A binder to this site on the DUF7673 domain-containing protein had to cover a largely helical surface of small nonpolar side chains and aromatic rings, while accommodating nearby charges and backbone groups able to form hydrogen bonds. The candidate was a nanobody. All structures and outcomes were computed, with each verdict resting on the score of a predicted interface rather than an experiment.

Target sequence: MWGDAHSPPVQTNKPRKRSMTAKQDSERAALARLIKIAKGDTGQSRRVADFLLAWWNAGSCGSFDLTSLWALDRAIVEDMTVVFGLIGQAGNYPDQLDPALGPEFAAIIAQWRPALAD

Starting nanobody: EVQLVESGGGVVQPGGSLRLSCAASGFTVGDSYMYWYRQAAGIERELIASILSPTFIEYVDSVKGRFTISRDNSENTMYLQMNSLRAEDTGLYYCARLVKDTGGSRDPRFYWGQGTLVTVSS

This is the structural model for those sequences.
Amino acid sequence: MWGDAHSPPVQTNKPRKRSMTAKQDSERAALARLIKIAKGDTGQSRRVADFLLAWWNAGSCGSFDLTSLWALDRAIVEDMTVVFGLIGQAGNYPDQLDPALGPEFAAIIAQWRPALAD
Amino acid sequence: EVQLVESGGGVVQPGGSLRLSCAASGFTVGDSYMYWYRQAAGIERELIASILSPTFIEYVDSVKGRFTISRDNSENTMYLQMNSLRAEDTGLYYCARLVKDTGGSRDPRFYWGQGTLVTVSS
Repeated sequence: MWGDAHSPPVQTNKPRKRSMTAKQDSERAALARLIKIAKGDTGQSRRVADFLLAWWNAGSCGSFDLTSLWALDRAIVEDMTVVFGLIGQAGNYPDQLDPALGPEFAAIIAQWRPALAD
Repeated sequence: EVQLVESGGGVVQPGGSLRLSCAASGFTVGDSYMYWYRQAAGIERELIASILSPTFIEYVDSVKGRFTISRDNSENTMYLQMNSLRAEDTGLYYCARLVKDTGGSRDPRFYWGQGTLVTVSS
């Protein structure tokens, strides 16, 4: 006795990323602004990096202390609010969401999480 | 057996040039996130240049226009061309590789060379 359990999905919407919604555009713009800030060398840069890297891996790169929001400009907090929603909705790591984010996060890791020299 | 070996450091007068090399084994430079750091005496290592893809190259402001990072995949080697050297460029220069996702986990790991010394003195 046999069953038909295998049906590969038919891809009908492969270039979906070309047709991003206005919401997705706004989310990606907020993320891009935060990434630019995180590459800086200020106290606010460090706090934004902490937020983004907690999305990468909170265990290895550290968690984000929510009271850090008190030391950030309001525009930055607004962008973090947008990206917080993106993280919750997407259910993906940054480089799974968009492979182009891999090098961006590698730059942030290199700035703020270098290993000790051996 | 990942190894990174820097070479090309030396003593040079201000305004001079040096080319540093980072010879790699156990991995492919062209497929890797690669970096140059420097460390002056008594100071933490400073990231100075990154080559993260053929089109993703970044520099800190203090070296922009003077330093050029590059790689040669046929030699599995990364380079740092340093021009218009200044006294503040003196330090130990390290190449580094980042593996962003070691062993299928998302634990980043850096691999470091031993460093090559650059001294800029009049």

Numbering ran sequentially along each chain, not by an antibody scheme. Each variant carried one replacement in the nanobody and was compared with the incumbent, the best design so far.

## Histidine at 110

Histidine in place of Phe110, in CDR3, was far inferior by the score. The phenyl ring had rested against the target's Ile109, Ala110 and Pro114, and the variant had no reliable predicted pose. A polar ring probably suited this nonpolar patch poorly.

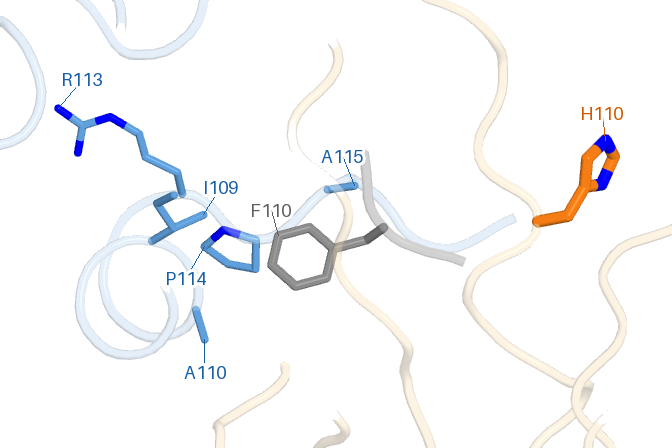
Histidine (orange) in place of Phe110 (gray), overlaid on the incumbent's pose, with target Ile109, Ala110 and Pro114 (blue). Throughout, dashed lines are the polar contacts of just the one model drawn; some don't hold up in repeat predictions, and the text doesn't count them.

## Glutamine at 110

Glutamine in place of Phe110 was also far inferior. The complex could not be modelled with confidence; a flexible amide presumably lacked the broad hydrophobic face that had covered target Ile109 and Pro114.

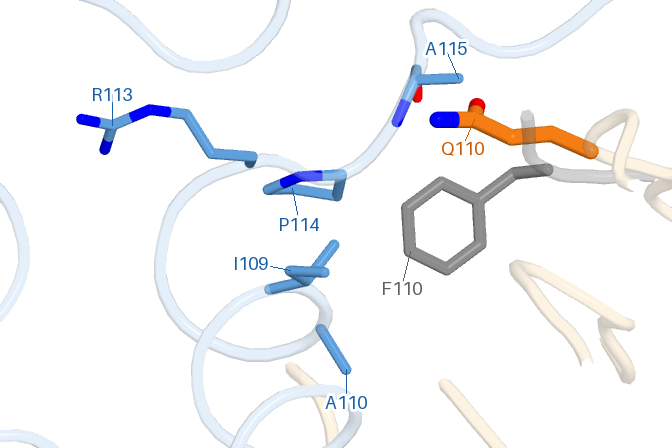
Glutamine in place of Phe110, overlaid near target Ile109, Ala110 and Pro114.

## Lysine at 33

With lysine in place of Tyr33, in CDR1, the score was far inferior. Tyrosine had lain against target Pro103 and Ala106, neither of which could offset a charge. That may explain the loss, though the variant's placement was uncertain.

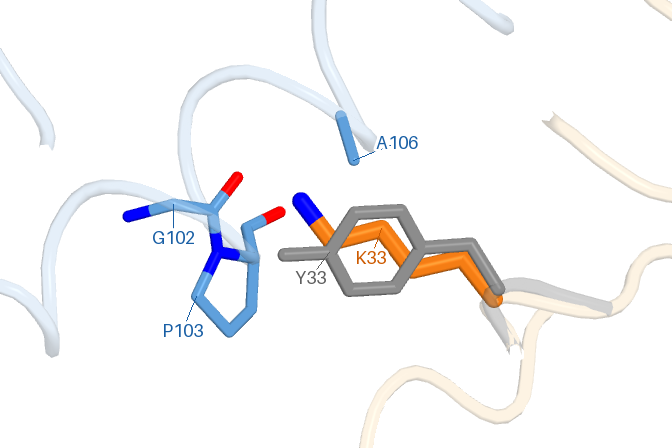
Lysine in place of Tyr33, overlaid near target Pro103 and Ala106.

## Tryptophan at 98

Tryptophan in place of Leu98, in CDR3, proved far inferior. Leucine had fitted against target Ala106 and Ile109. No dependable pose emerged, perhaps because the bulky indole could not reproduce that fit.

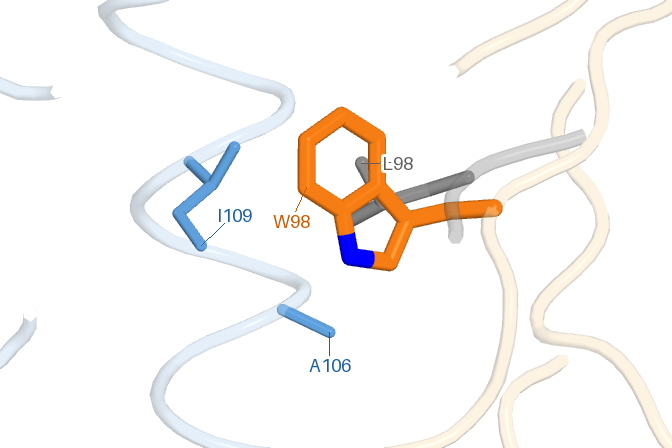
Tryptophan in place of Leu98, overlaid near target Ala106 and Ile109.

## Tyrosine at 110

Tyrosine in place of Phe110 was far inferior by the score. One added hydroxyl left the pose in doubt, suggesting that the patch around target Ile109 and Pro114 required more than aromaticity and tolerated little extra length or polarity.

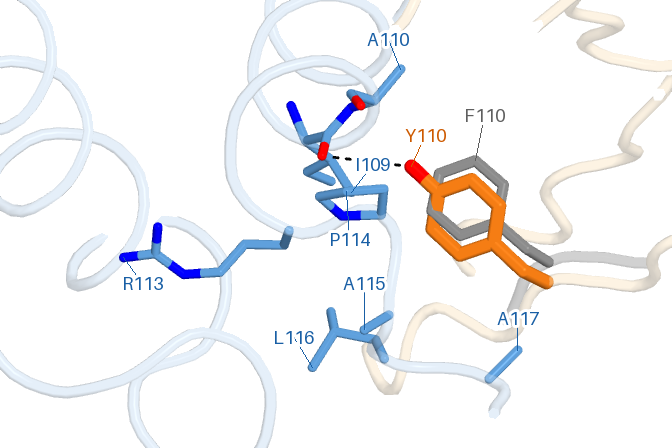
Tyrosine in place of Phe110, with target Ile109, Pro114 and Leu116.

## Tyrosine at 58

Tyrosine in place of Glu58, in CDR2, gave an inferior variant. Glutamate had formed a salt bridge with target Lys39 while lying near the like charge of target Glu104. Losing the bridge may have outweighed any relief of repulsion, but the new contacts could not be established.

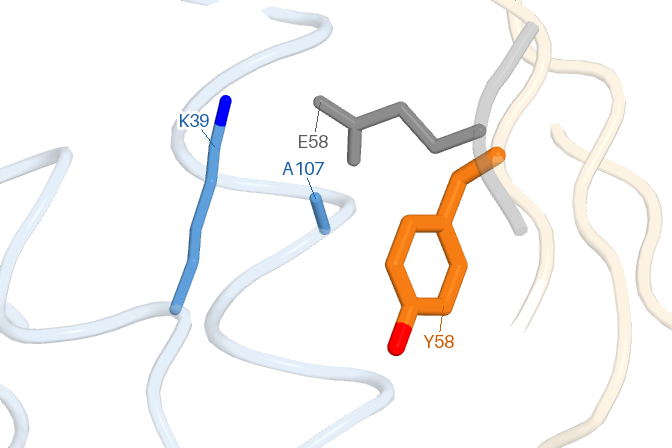
Tyrosine in place of Glu58, with target Lys39 and Ala107.

## Histidine at 108

By the score, histidine in place of Pro108, in CDR3, was inferior. Proline had touched target Cys61 and Ile109, whereas the variant could not be placed reliably. Proline's compact ring restricts the backbone, so it may have supplied both fit and loop shape.

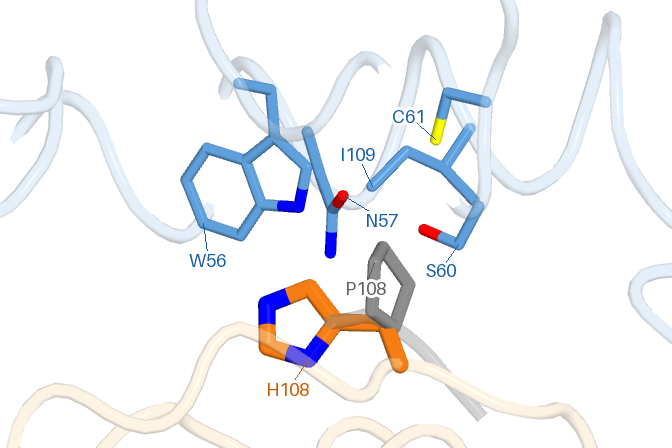
Histidine in place of Pro108, with target Trp56, Cys61 and Ile109.

## Leucine at 110

Leucine in place of Phe110 was inferior, though less severely than the earlier replacements there. Its pose was again uncertain. A branched hydrocarbon plausibly suited target Ile109, Ala110 and Pro114 chemically without matching the flat ring's shape.

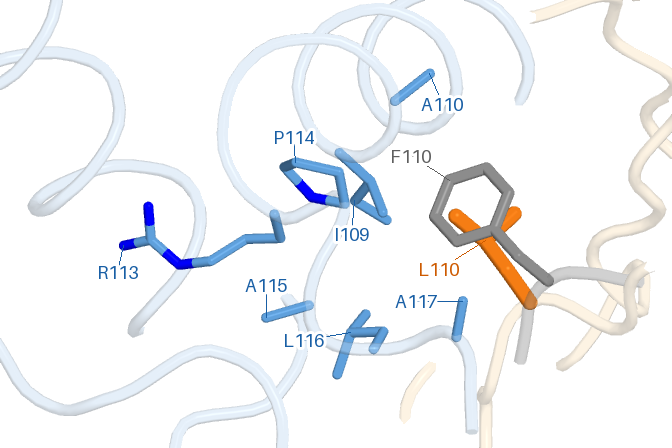
Leucine in place of Phe110, with target Ile109, Ala110 and Pro114.

## Isoleucine at 98

Isoleucine in place of Leu98 scored as far inferior, and gave no trustworthy pose. These isomers differ in where they branch, so shape, beyond hydrophobicity, appeared to matter beside target Ala106 and Ile109.

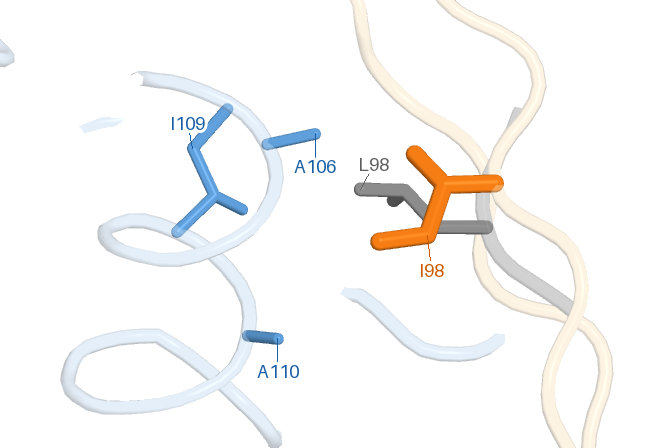
Isoleucine in place of Leu98, with target Ala106, Ile109 and Ala110.

## Arginine at 35

Arginine in place of Tyr35, in CDR1, was inferior to the incumbent. Tyrosine had hydrogen-bonded to the backbone of target Ala106 and leaned on target Ala110. Arginine also donates hydrogen bonds, but probably lacked the required geometry; its contacts remained unresolved.

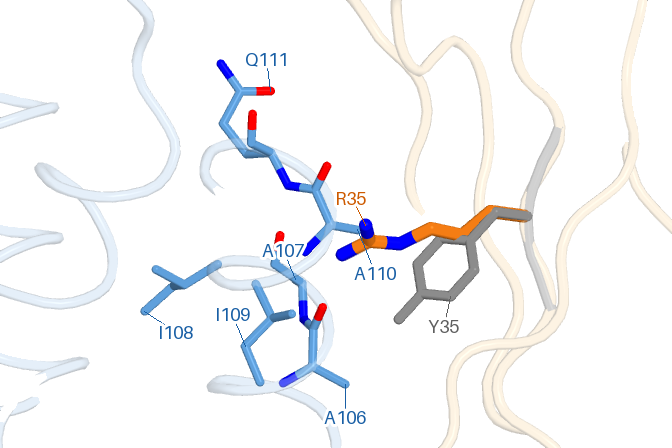
Arginine in place of Tyr35, overlaid near target Ala106 and Ala110.

## Aspartate at 110

Aspartate in place of Phe110 produced a far inferior score. No convincing complex was predicted. Stripping water from a carboxylate is costly, and target Ile109, Ala110 and Pro114 presumably offered little in return.

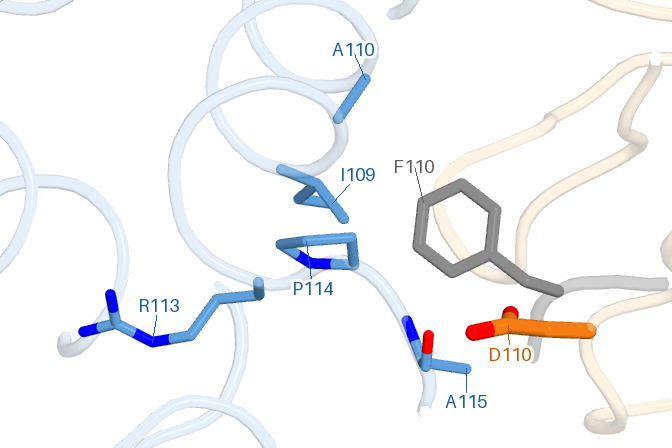
Aspartate in place of Phe110, overlaid near target Ile109, Ala110 and Pro114.

## Histidine at 106

Histidine in place of Arg106, in CDR3, was far superior by the score, and this variant became the incumbent. Arginine had packed against target Trp56 and Tyr93 and formed a salt bridge with target Asp95. Histidine kept both aromatic contacts, hydrogen-bonded through its backbone to target Trp56 and Asn57, and met Asp95 with packing and a hydrogen bond.

Elsewhere, binder Pro108 gained contact with target Trp56. Binder Glu58 stopped packing against target Lys39, and binder Asp107 lost its contacts with target Asn57 and Ser60. The compact ring may have seated the loop better while still satisfying the carboxylate.

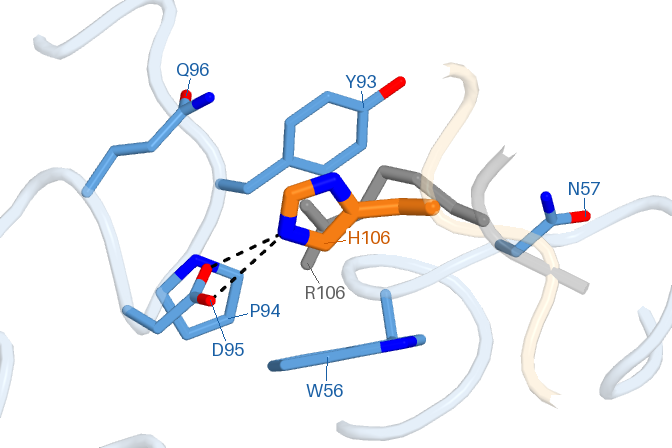
Histidine in place of Arg106, with target Trp56, Asn57, Tyr93 and Asp95.

## Methionine at 110

Methionine in place of Phe110 was far inferior to the new incumbent. In that design, phenylalanine reached target Leu116 and Ala117 as well as its earlier partners. Methionine yielded no credible pose, suggesting that a flexible nonpolar chain could not stand in for the rigid ring.

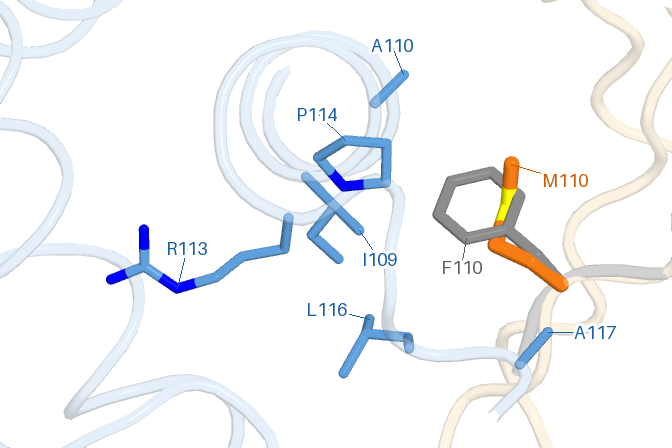
Methionine in place of Phe110, overlaid near target Ile109, Pro114 and Leu116.

## Phenylalanine at 108

With phenylalanine in place of Pro108, the design was far inferior. Proline had contacted target Trp56, Cys61, Ile109 and Leu116; phenylalanine lost Cys61 and Leu116 and reached target Ala106 instead. Binder Lys100 also lost its backbone hydrogen bond to target Trp56. As with histidine here, a larger residue without proline's constraint may have disturbed the loop.

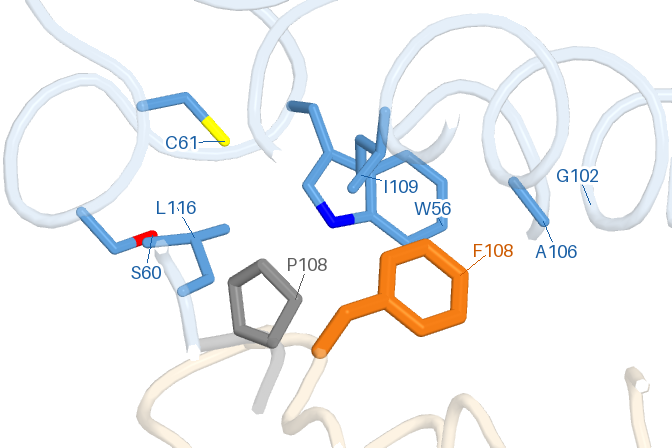
Phenylalanine in place of Pro108, with target Trp56, Ala106 and Ile109.

## Tryptophan at 35

Tryptophan in place of Tyr35 was far inferior by the score. It packed against target Ala106 and Ala110 but lacked tyrosine's hydrogen bond to the Ala106 backbone. Binder Leu47, Leu52 and His106 also lost contacts, although binder Tyr33 reached target Gly102. Extra ring surface apparently could not compensate for a well-placed hydroxyl.

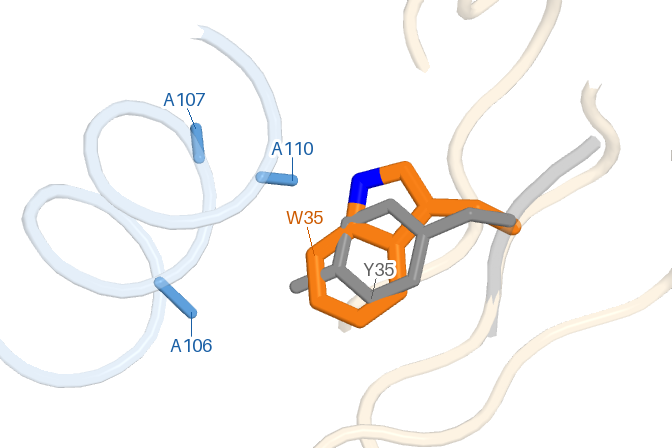
Tryptophan in place of Tyr35, with target Ala106, Ala107 and Ala110.

## Aspartate at 98

Aspartate in place of Leu98 came out far inferior, with an uncertain pose. Although it branches where leucine does, its charge was probably unwelcome against target Ala106 and Ile109.

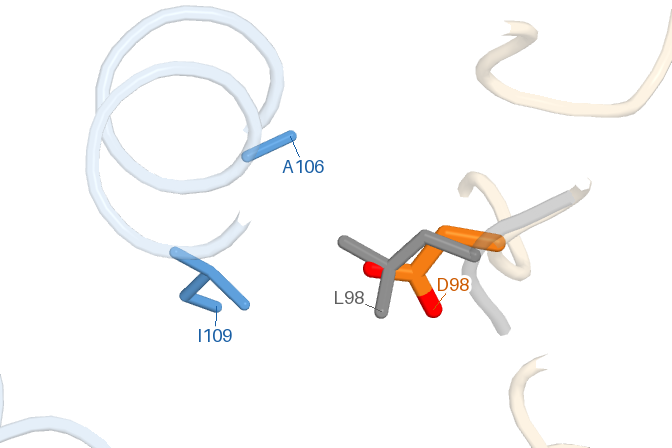
Aspartate in place of Leu98, overlaid near target Ala106 and Ile109.

## Isoleucine at 98, alongside His106

Isoleucine in place of Leu98, now in the nanobody carrying His106, was again far inferior. Once more it could not be placed reliably, reinforcing the inference that target Ala106 and Ile109 favored leucine's particular shape.

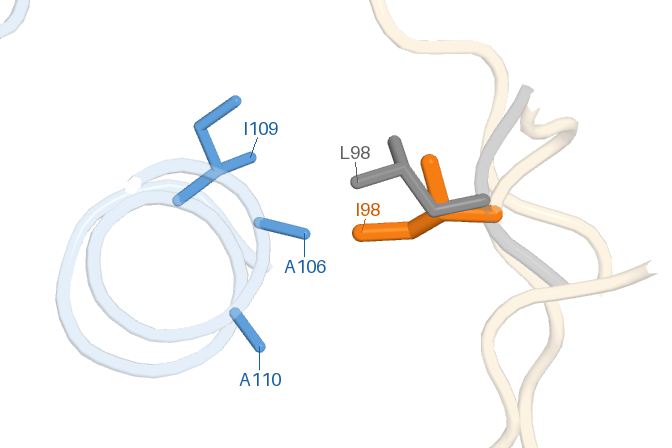
Isoleucine in place of Leu98, with target Ala106, Ile109 and Ala110.

## Leucine at 100

Leucine in place of Lys100, in CDR3, was superior by the score and was kept. It gave up lysine's salt bridge with target Asp95, preserved the packing and backbone hydrogen bond with target Trp56, and added contacts with target Gly102 and Ala106.

Binder Leu52 lost touch with target Ala106. Binder His106 rearranged its hydrogen bonding to Trp56 and stopped packing against Asp95, while still hydrogen-bonding to it. Nonpolar packing at position 100 seemed to be worth more than the ion pair.

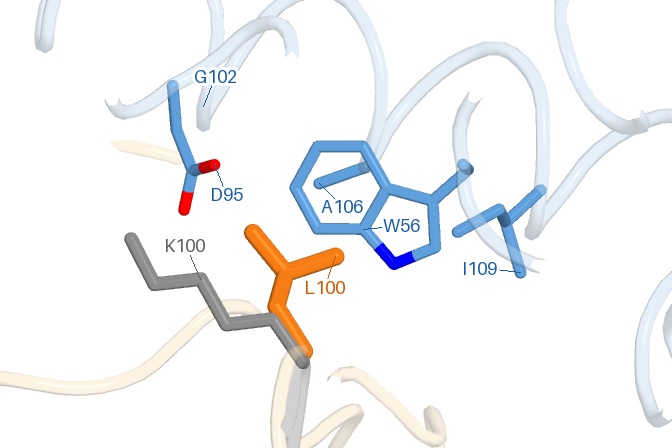
Leucine in place of Lys100, with target Trp56, Asp95, Gly102 and Ala106.

## The design and the site

The best design combined His106 and Leu100. It was far superior to the start by the score, and its interface was predicted with confidence.

Final nanobody: EVQLVESGGGVVQPGGSLRLSCAASGFTVGDSYMYWYRQAAGIERELIASILSPTFIEYVDSVKGRFTISRDNSENTMYLQMNSLRAEDTGLYYCARLVLDTGGSHDPRFYWGQGTLVTVSS

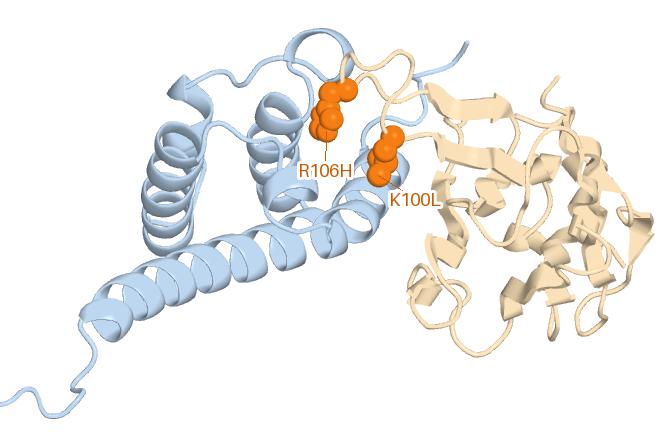
The whole final complex, with the target pale blue, the nanobody pale orange, and its His106 and Leu100 side chains as orange spheres.

The predictions favored a closely fitted nonpolar surface against the target stretch from Pro103 to Leu116. On the binder, that meant an unsubstituted phenyl ring at 110, leucine's branching at 98, compact proline at 108, and tyrosines at 33 and 35, the latter bonding to the target backbone. They also favored keeping binder Glu58 opposite target Lys39, although positions 33 and 58 were each tested only once.

Around target Trp56 and Asp95, the preferred binder residues were a small hydrogen-bonding ring at 106 and an aliphatic side chain at 100, rather than long cations. What the predictions advised against was added charge or bulk at binder positions 35, 98 and 110, larger rings at 108, and even conservative replacements of Leu98 or Phe110.